User: What is the target, and where on it does the antibody sit? These are the sequences.

Target: MGTLPSPARCAMQDAPRKDKGRSPMPSMVYITASGPDEADAIAAALVERRLAACVNVLGPIRSVYRWEGAVEKATEVALIAKTADDRVQDLIGAVRSMHSYDVPCIVVLPVTTGNPDFLDWIHAETR

Starting antibody Fv: VH: QVQLVQSGAEVKKPGASVKVSCKAFGYTFTDHYMHWVRQAPGQGLEWVGWIYPDSGDTNYAQKFQGRVTMTRDTSISTAYMELSRLRSDDTAVYYCARSDSGSYVQAIWGQGTMVTVSS VL: DIQMTQSPSSVSASVGDRVTIACRASESVLFLVNWYQQRPGKAPQLLIYAAKKLQSGVPSRFSGSGSGTDFTLTINSLQPEDFATYYCQQDLGEPPTFGGGTKLEIK

The two are predicted to dock like this:
Amino acid sequence: MGTLPSPARCAMQDAPRKDKGRSPMPSMVYITASGPDEADAIAAALVERRLAACVNVLGPIRSVYRWEGAVEKATEVALIAKTADDRVQDLIGAVRSMHSYDVPCIVVLPVTTGNPDFLDWIHAETR
Amino acid sequence: QVQLVQSGAEVKKPGASVKVSCKAFGYTFTDHYMHWVRQAPGQGLEWVGWIYPDSGDTNYAQKFQGRVTMTRDTSISTAYMELSRLRSDDTAVYYCARSDSGSYVQAIWGQGTMVTVSS
Amino acid sequence: DIQMTQSPSSVSASVGDRVTIACRASESVLFLVNWYQQRPGKAPQLLIYAAKKLQSGVPSRFSGSGSGTDFTLTINSLQPEDFATYYCQQDLGEPPTFGGGTKLEIK
């Protein structure tokens, strides 16, 4: 019988803030996982622990890479996590502890600009 | 070599406070979460909370809110756990344990500090 | 809080035996379960994390499996140093709760 909580719309309208310099810009973190079960588990854990505001599981990708002198192919699952810059090191550590690979792809992409309300939401949901 | 060394055993009366120390060796103290876990005699493990030594941020299990305070001194790489208003069921071995950032996996443990609360 | 229920509470076994210890979570913890070994009078030591990843330096006779709510620790070919108490822990939710323990005794 639960309902989704609504955003605190009145708080946003009634509390104009100007100290935005305290919030770090968000980062996007690109992650590849060995399959959909691993991707889903990583995504859920990152959001549950507030290490990411959201994780997009982009679906299957075809990977082509060089390994031990040969070009190889695999099917993987790509993810993008959206988080505050000050959470990035904890996010990397968590993914490393969960990931089946010894050397997983976890690459940080800085966000240089975006929708301010969305960027603020990322910060709020990673506290 | 990574190591956590805790202070010695304590005997306290009900109503008193105890402060246990945990000195870290062999790693950058401020880069890793420090957890506290206790174990009553003959019983299982119970998580008390964590401190992040760089920021001093803490998080306590609800059972201990209002009675536990975790602090640190980064100049001597030492974490502290203080438990106030002691009662007999606080008698336990108190462990500090380190986890990697973003993880609750306690890979490195101190030797434990016995705290006995008796009248 | 997420409860972790271990079974059995104790087991008697001989050197060379295979032993399986179960841990059940009160709600899904995905695969975020750790296993610890505690020898008498000693601090716990990490064996397995993320349900099945073996901690560095832990012998390969230890293995873990499971996801969701049901998890197992298996010790193949039990050695004398394996007689200890074993604890599971979920680390998805806060607080990261432990199971009640399983004492493995020599038969």
């Amino acid at each position: 019988m639960g309902t989704l909580p609504s955003p605190a719309r009145c708080a946003m309208q009634d509390a104009p803030r100007k100290d935005k310099g305290r919030s770090p810009m968000p980062s996007m973190v690109y992650i590849t996982a060995s399959g959909p079960d691993e991707a889903d588990a990583i995504a859920a854990a990152l959001v549950e622990r507030r290490l990411a505001a959201c994780v997009n599981v982009l679906g299957p990708i075809r990977s082509v890479y060089r390994w031990e002198g040969a070009v190889e192919k695999a099917t993987e699952v790509a993810l993008i996590a959206k988080t505050a810059d000050d959470r990035v090191q904890d996010l990397i550590g968590a993914v490393r502890s969960m990931h089946s690979y010894d050397v997983p792809c976890i690459v940080v992409l800085p966000v240089t600009t975006g929708n301010p309300d969305f960027l603020d939401w990322i910060h709020a949901e990673t506290r | 070599q990574v190591q956590l060394v805790q202070s010695g055993a304590e005997v306290k009366k009900p109503g008193a406070s105890v402060k246990v120390s945990c000195k870290a060796f062999g790693y950058t103290f401020t880069d890793h979460y420090m957890h506290w876990v206790r174990q009553a005699p003959g019983q299982g493990l119970e998580w008390v909370g964590w401190i992040y030594p760089d920021s001093g941020d803490t998080n306590y299990a609800q059972k201990f809110q209002g009675r536990v305070t975790m602090t640190r001194d980064t100049s001597i790489s030492t974490a502290y756990m203080e438990l106030s208003r002691l009662r007999s069921d606080d008698t336990a071995v108190y462990y500090c344990a380190r986890s990697d950032s973003g993880s609750y996996v306690q890979a490195i443990w101190g030797q434990g500090t016995m705290v006995t609360v008796s009248s | 809080d997420i409860q972790m229920t271990q079974s059995p509470s104790s087991v008697s076994a001989s050197v060379g035996d295979r032993v399986t210890i179960a841990c059940r979570a009160s709600e899904s913890v995905l695969f975020l379960v750790n296993w610890y070994q505690q020898r008498p009078g000693k601090a716990p030591q990490l064996l397995i994390y993320a349900a099945k990843k073996l901690q560095s330096g832990v012998p390969s006779r230890f293995s873990g499996s499971g996801s969701g709510t049901d998890f197992t620790l298996t010790i193949n070919s039990l050695q004398p140093e394996d007689f200890a108490t074993y604890y599971c822990q979920q680390d998805l939710g806060e607080p990261p709760t432990f199971g009640g323990g399983t004492k493995l005794e020599i038969k």

Reply: The target is CutA1, a bacterial divalent ion tolerance protein. The site is mostly helical, with one stretch running from D37 to R49 and another from R87 to M98, bordered by the loop residues L51, H99 and S100. It mixes small alanines and a methionine with charged and polar side chains.

All structures and outcomes here are computed predictions, with no binding measurements behind them. Residues are numbered sequentially along each chain, not by an antibody scheme.

User: How does the starting design meet that surface?

Reply: Light-chain L30, F31, L32 and L92 cover a patch made of target A41, A44, A45, E48 and M98. Light-chain D91 forms a salt bridge with target R49, and light-chain K53 hydrogen bonds to the target backbone around S97. Heavy-chain Y33 and CDR-H3 meet the region around target D90. This is the working design, against which each mutant is compared until a better one replaces it.

User: Take heavy-chain S103→K with light-chain L92→K. The serine, in CDR-H3, grazes target R49 and S97, while the leucine, in CDR-L3, rests against target A45 and E48. What happens?

Reply: The mutant ranks lower, so the working design stays. Its placement is too uncertain to read new contacts from. Both lysines would bring positive charge near target R49, which may be unfavorable, but neither mutation can be blamed individually.

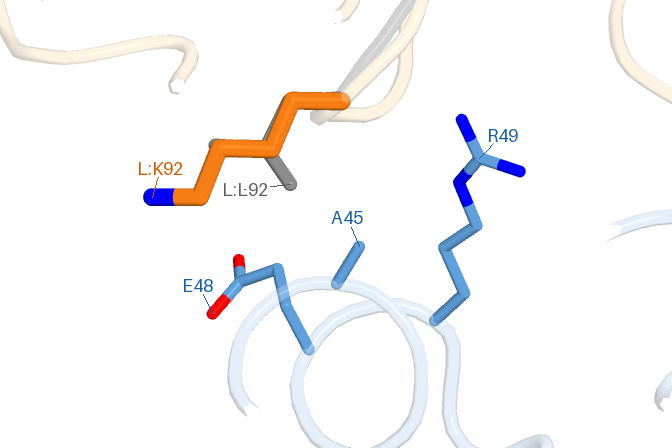
Light-chain L92→K, laid onto the working design's pose near target A45, E48 and R49, with the old side chain gray, the new one orange and target residues blue. Dashes in these pictures mark polar contacts in a single prediction; the description keeps to bonds found in a majority of the models.

User: What about heavy-chain G102→Y with light-chain Y49→L? The CDR-H3 glycine hydrogen bonds through its backbone to target R49 and D90, and the framework tyrosine lies against target S97.

Reply: This pair ranks worse and is set aside. No reliable binding arrangement emerges. A ring may not fit where the glycine backbone comes so close to the target, and leucine may cover S97 less well. Either could account for the result.

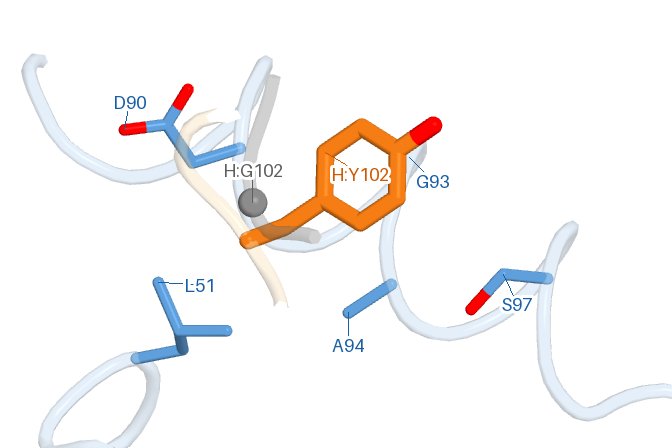
Heavy-chain G102→Y with target L51, D90, G93, A94 and S97.

User: Light-chain A50, in CDR-L2, only brushes target S97 and M98. How does A50→G fare?

Reply: It is predicted to weaken binding, so alanine stays. The modelled complex is too doubtful to say why. Glycine removes a methyl group and frees the backbone, so the alanine may be filling a small space or steadying its loop.

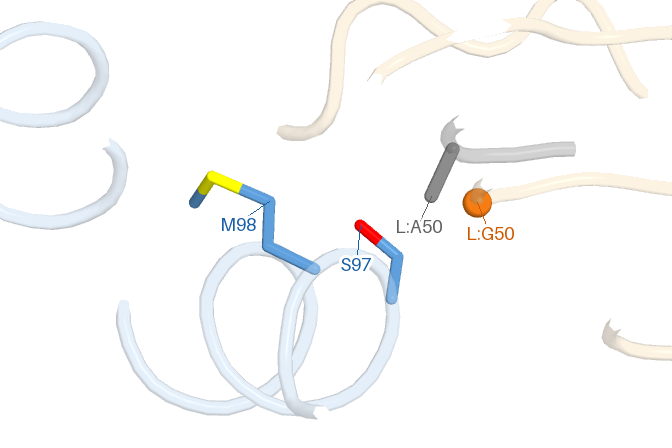
Light-chain A50→G beside target S97 and M98.

User: And light-chain L92→W, replacing the leucine that touches target A45 and E48?

Reply: That ranks lower than the working design and is not kept. The tryptophan's contacts cannot be assigned with confidence. It preserves hydrophobic character, so its large, rigid ring is the likelier problem against this helix.

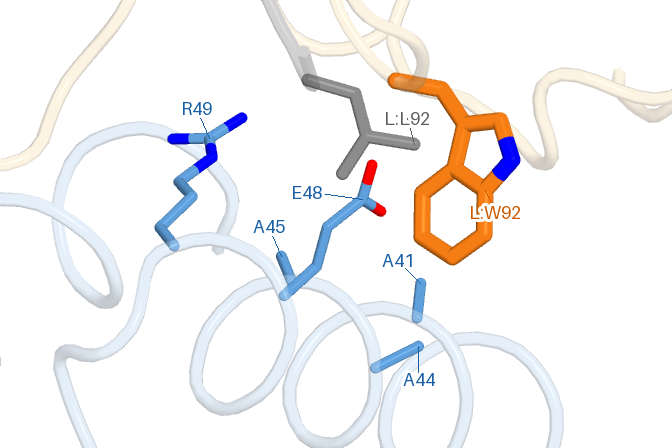
Light-chain L92→W with target A41, A44, A45, E48 and R49.

User: Suppose light-chain L92→W comes together with light-chain F31→V. That phenylalanine, in CDR-L1, sits against target A41 and M98.

Reply: The combination also ranks worse, leaving the working design unchanged. There is no trustworthy pose to inspect. Valine may be too short to span A41 and M98, but the tryptophan is unfavorable by itself, so the valine's own effect is unknown.

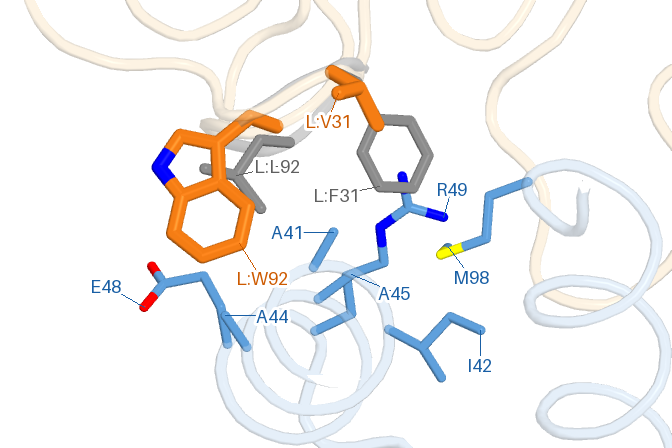
Light-chain L92→W and F31→V with target residues including A41, A45, E48 and M98.

User: How about heavy-chain Y33→E with light-chain Y49→T? The first tyrosine, in CDR-H1, leans on target D90 and hydrogen bonds to it, and the second contacts target S97.

Reply: Together they are predicted to weaken binding, and both tyrosines stay. The prediction does not settle on a dependable interface. Glutamate would put a negative charge beside target D90, making repulsion plausible, although losing the ring over S97 could matter too.

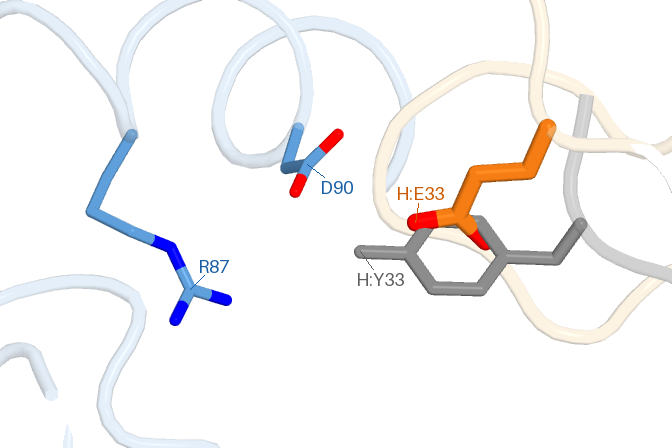
Heavy-chain Y33→E near target R87 and D90.

User: Light-chain L30, in CDR-L1, lies on target A44 and A45. What does L30→Y do?

Reply: It ranks far higher, and this mutant becomes the working design. The tyrosine lies across target D40, A41 and A44, about a helical turn from the leucine's footprint. Light-chain F31 gains contact with target E38, and light-chain L92 with target A44, while heavy-chain G102 loses its backbone hydrogen bond to target D90. Alanines leave a helix face fairly flat, which probably suits a broad ring and may let the neighboring side chains settle closer.

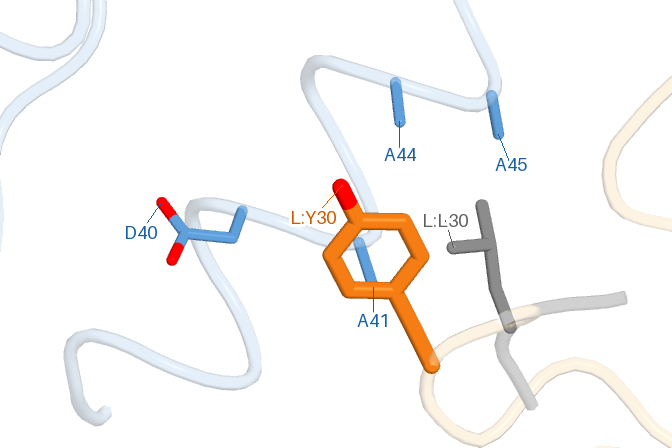
Light-chain L30→Y with target D40, A41, A44 and A45.

User: With light-chain Y30 now over target D40, A41 and A44, what comes of Y30→M?

Reply: Methionine ranks far worse, so tyrosine is retained. Where the mutant would sit is unclear. A flexible hydrophobic chain seems a poor substitute for the ring, which agrees with leucine's lower rank here.

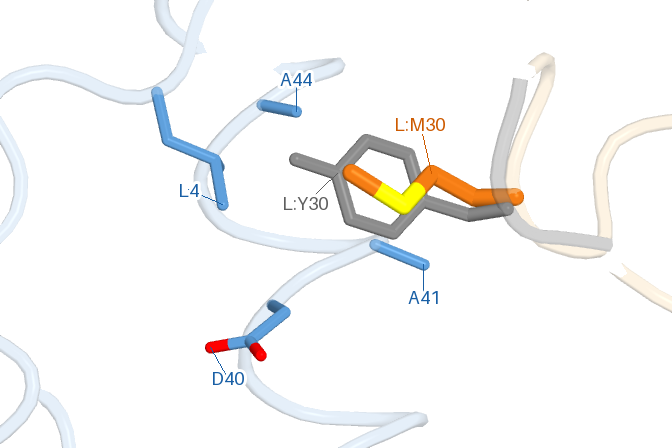
Light-chain Y30→M with target L4, D40, A41 and A44.

User: And light-chain Y30→K, given that the tyrosine's contacts include the acidic target D40?

Reply: The mutation is predicted to weaken binding greatly and is dropped. No credible pose supports a salt bridge to D40. Whatever attraction the charge offers, it apparently cannot make up for a flat surface over the alanines.

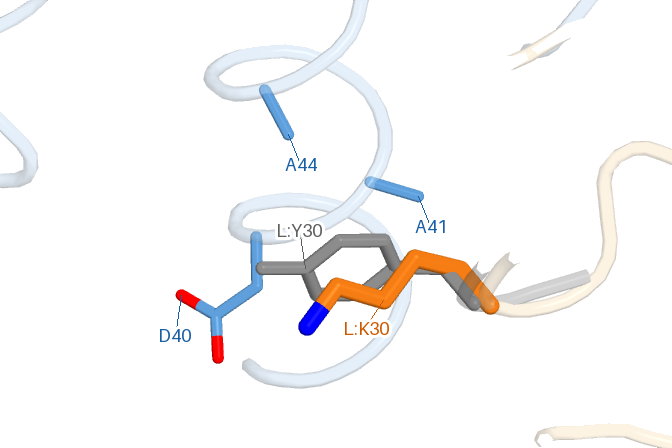
Light-chain Y30→K beside target D40, A41 and A44.

User: What about light-chain Y30→N, on that same patch?

Reply: It ranks far lower, and the working design keeps Y30. The new contacts are again uncertain. Asparagine can hydrogen bond but is much shorter, so polarity alone seems insufficient. Tyrosine's size and shape would explain its lead over all the other residues tried here, though these mutants do not separate the ring from its hydroxyl.

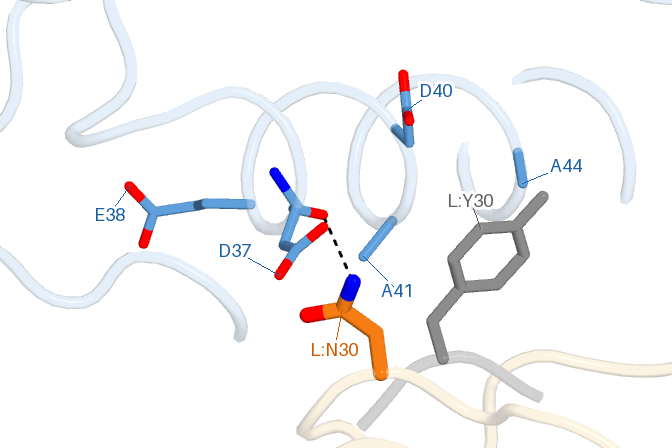
Light-chain Y30→N with target D37, E38, D40, A41 and A44.

User: Back in CDR-H3, heavy-chain S103 makes only glancing contact with target R49 and S97. How does S103→T compare?

Reply: It ranks better and joins light-chain Y30 in the working design. Threonine still touches the target lightly, but reaches G93 and A94 as well as R49 and S97. Elsewhere, heavy-chain S101 comes to rest on target D90, light-chain K53 gains hydrogen bonding to the backbone of target S97, and the backbone of light-chain L92 hydrogen bonds to target R49. The added methyl may fill a shallow space or steady the loop, without the length and charge of the lysine in the earlier pair.

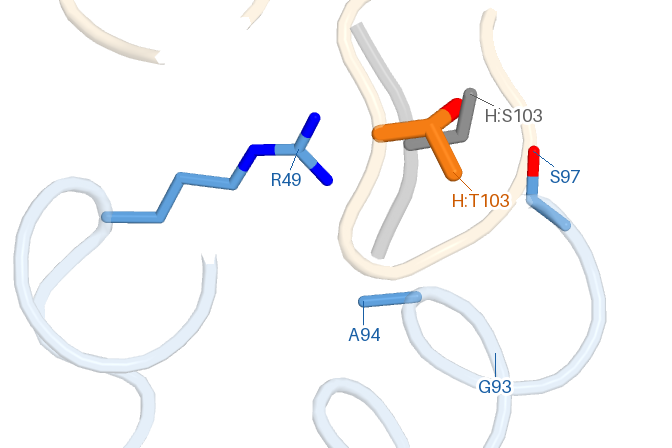
Heavy-chain S103→T with target R49, G93, A94 and S97.

User: Next door, heavy-chain G102 still has its backbone hydrogen bond to target R49. What is the effect of G102→I?

Reply: This mutant ranks far worse, so glycine remains. The antibody can no longer be placed reliably. A branched side chain probably crowds the target helix near G93 and A94, or prevents a backbone shape that glycine allows. That fits the earlier pair containing heavy-chain G102→Y, and here the effect belongs to this position alone.

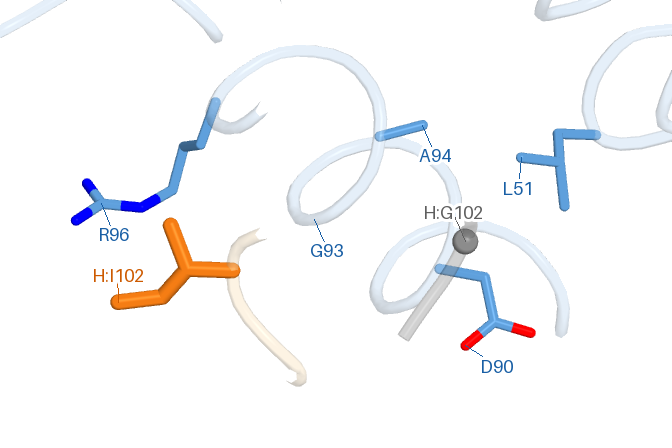
Heavy-chain G102→I, laid onto the working design's pose, with target L51, D90, G93, A94 and R96.

User: Consider heavy-chain S101→L with heavy-chain V105→I, both in CDR-H3. The serine rests on target D90, and the valine just reaches target S97.

Reply: The pair is predicted to strengthen binding, and both mutations enter the working design. Leucine lies against target Q89 as well as D90, while isoleucine keeps the same faint contact with S97. The leucine may help by covering the nonpolar parts of those polar residues, but neither mutation appears alone, so the credit cannot be divided.

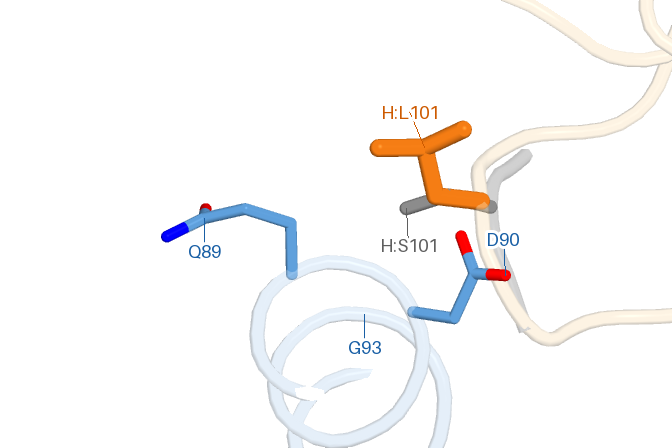
Heavy-chain S101→L with target Q89, D90 and G93.

User: Light-chain D91, in CDR-L3, holds target R49 through a salt bridge and a backbone hydrogen bond. What happens with D91→Q?

Reply: It ranks about the same, and the working design keeps aspartate. Glutamine preserves the backbone hydrogen bond but gives up the salt bridge, and light-chain K53 loses a hydrogen bond to the backbone of target S97. Those losses do not explain an unchanged rank. The charge pair may add little overall, perhaps because forming it means shedding bound water.

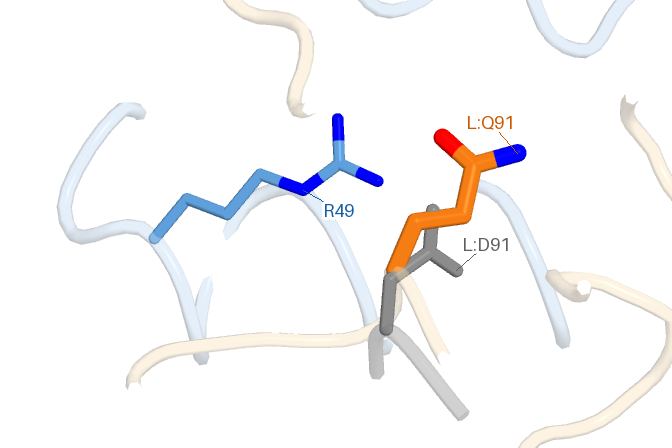
Light-chain D91→Q beside target R49.

User: Which design is best overall?

Reply: It is the one carrying light-chain L30→Y and heavy-chain S101→L, S103→T and V105→I. It ranks far higher than the start, and its interface is predicted with confidence.

Its sequence is: VH: QVQLVQSGAEVKKPGASVKVSCKAFGYTFTDHYMHWVRQAPGQGLEWVGWIYPDSGDTNYAQKFQGRVTMTRDTSISTAYMELSRLRSDDTAVYYCARSDLGTYIQAIWGQGTMVTVSS VL: DIQMTQSPSSVSASVGDRVTIACRASESVYFLVNWYQQRPGKAPQLLIYAAKKLQSGVPSRFSGSGSGTDFTLTINSLQPEDFATYYCQQDLGEPPTFGGGTKLEIK

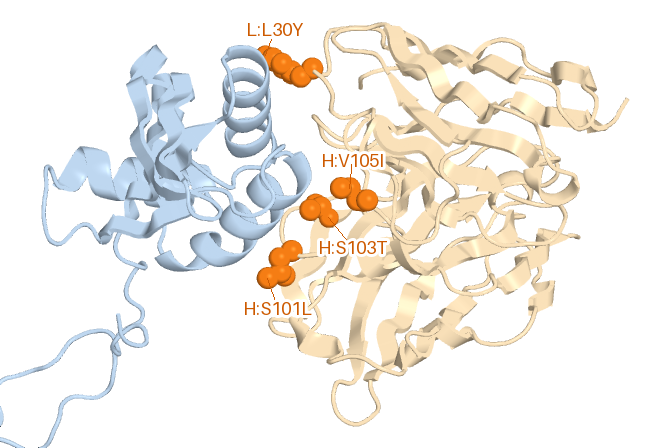
The whole final complex, with the target pale blue, the antibody pale orange and the side chains that differ from the start as orange spheres.

User: So what does this target want from a binder?

Reply: The predictions most clearly favor tyrosine at light-chain position 30, spread over target D40, A41 and A44. Around it, the best design keeps hydrophobic cover, with light-chain F31 and L32 on target M98 and light-chain L92 on target A44, A45 and E48.

In heavy-chain CDR-H3, they favor glycine at 102, a compact threonine at 103, and leucine at 101 together with isoleucine at 105. Target R49 is held by the ring of heavy-chain Y104 and the backbones of heavy-chain G102 and light-chain D91, whose charge appears dispensable. Heavy-chain Y33 hydrogen bonds to target D90, and light-chain K53 to the backbone of target S97 and H99.

The predictions disfavor leucine, methionine, lysine or asparagine at light-chain 30, tryptophan at light-chain 92, glycine at light-chain 50 and bulk at heavy-chain 102. More tentatively, since the evidence comes from paired mutations, they also favor keeping light-chain Y49 and avoiding new positive charge near target R49 or negative charge near target D90.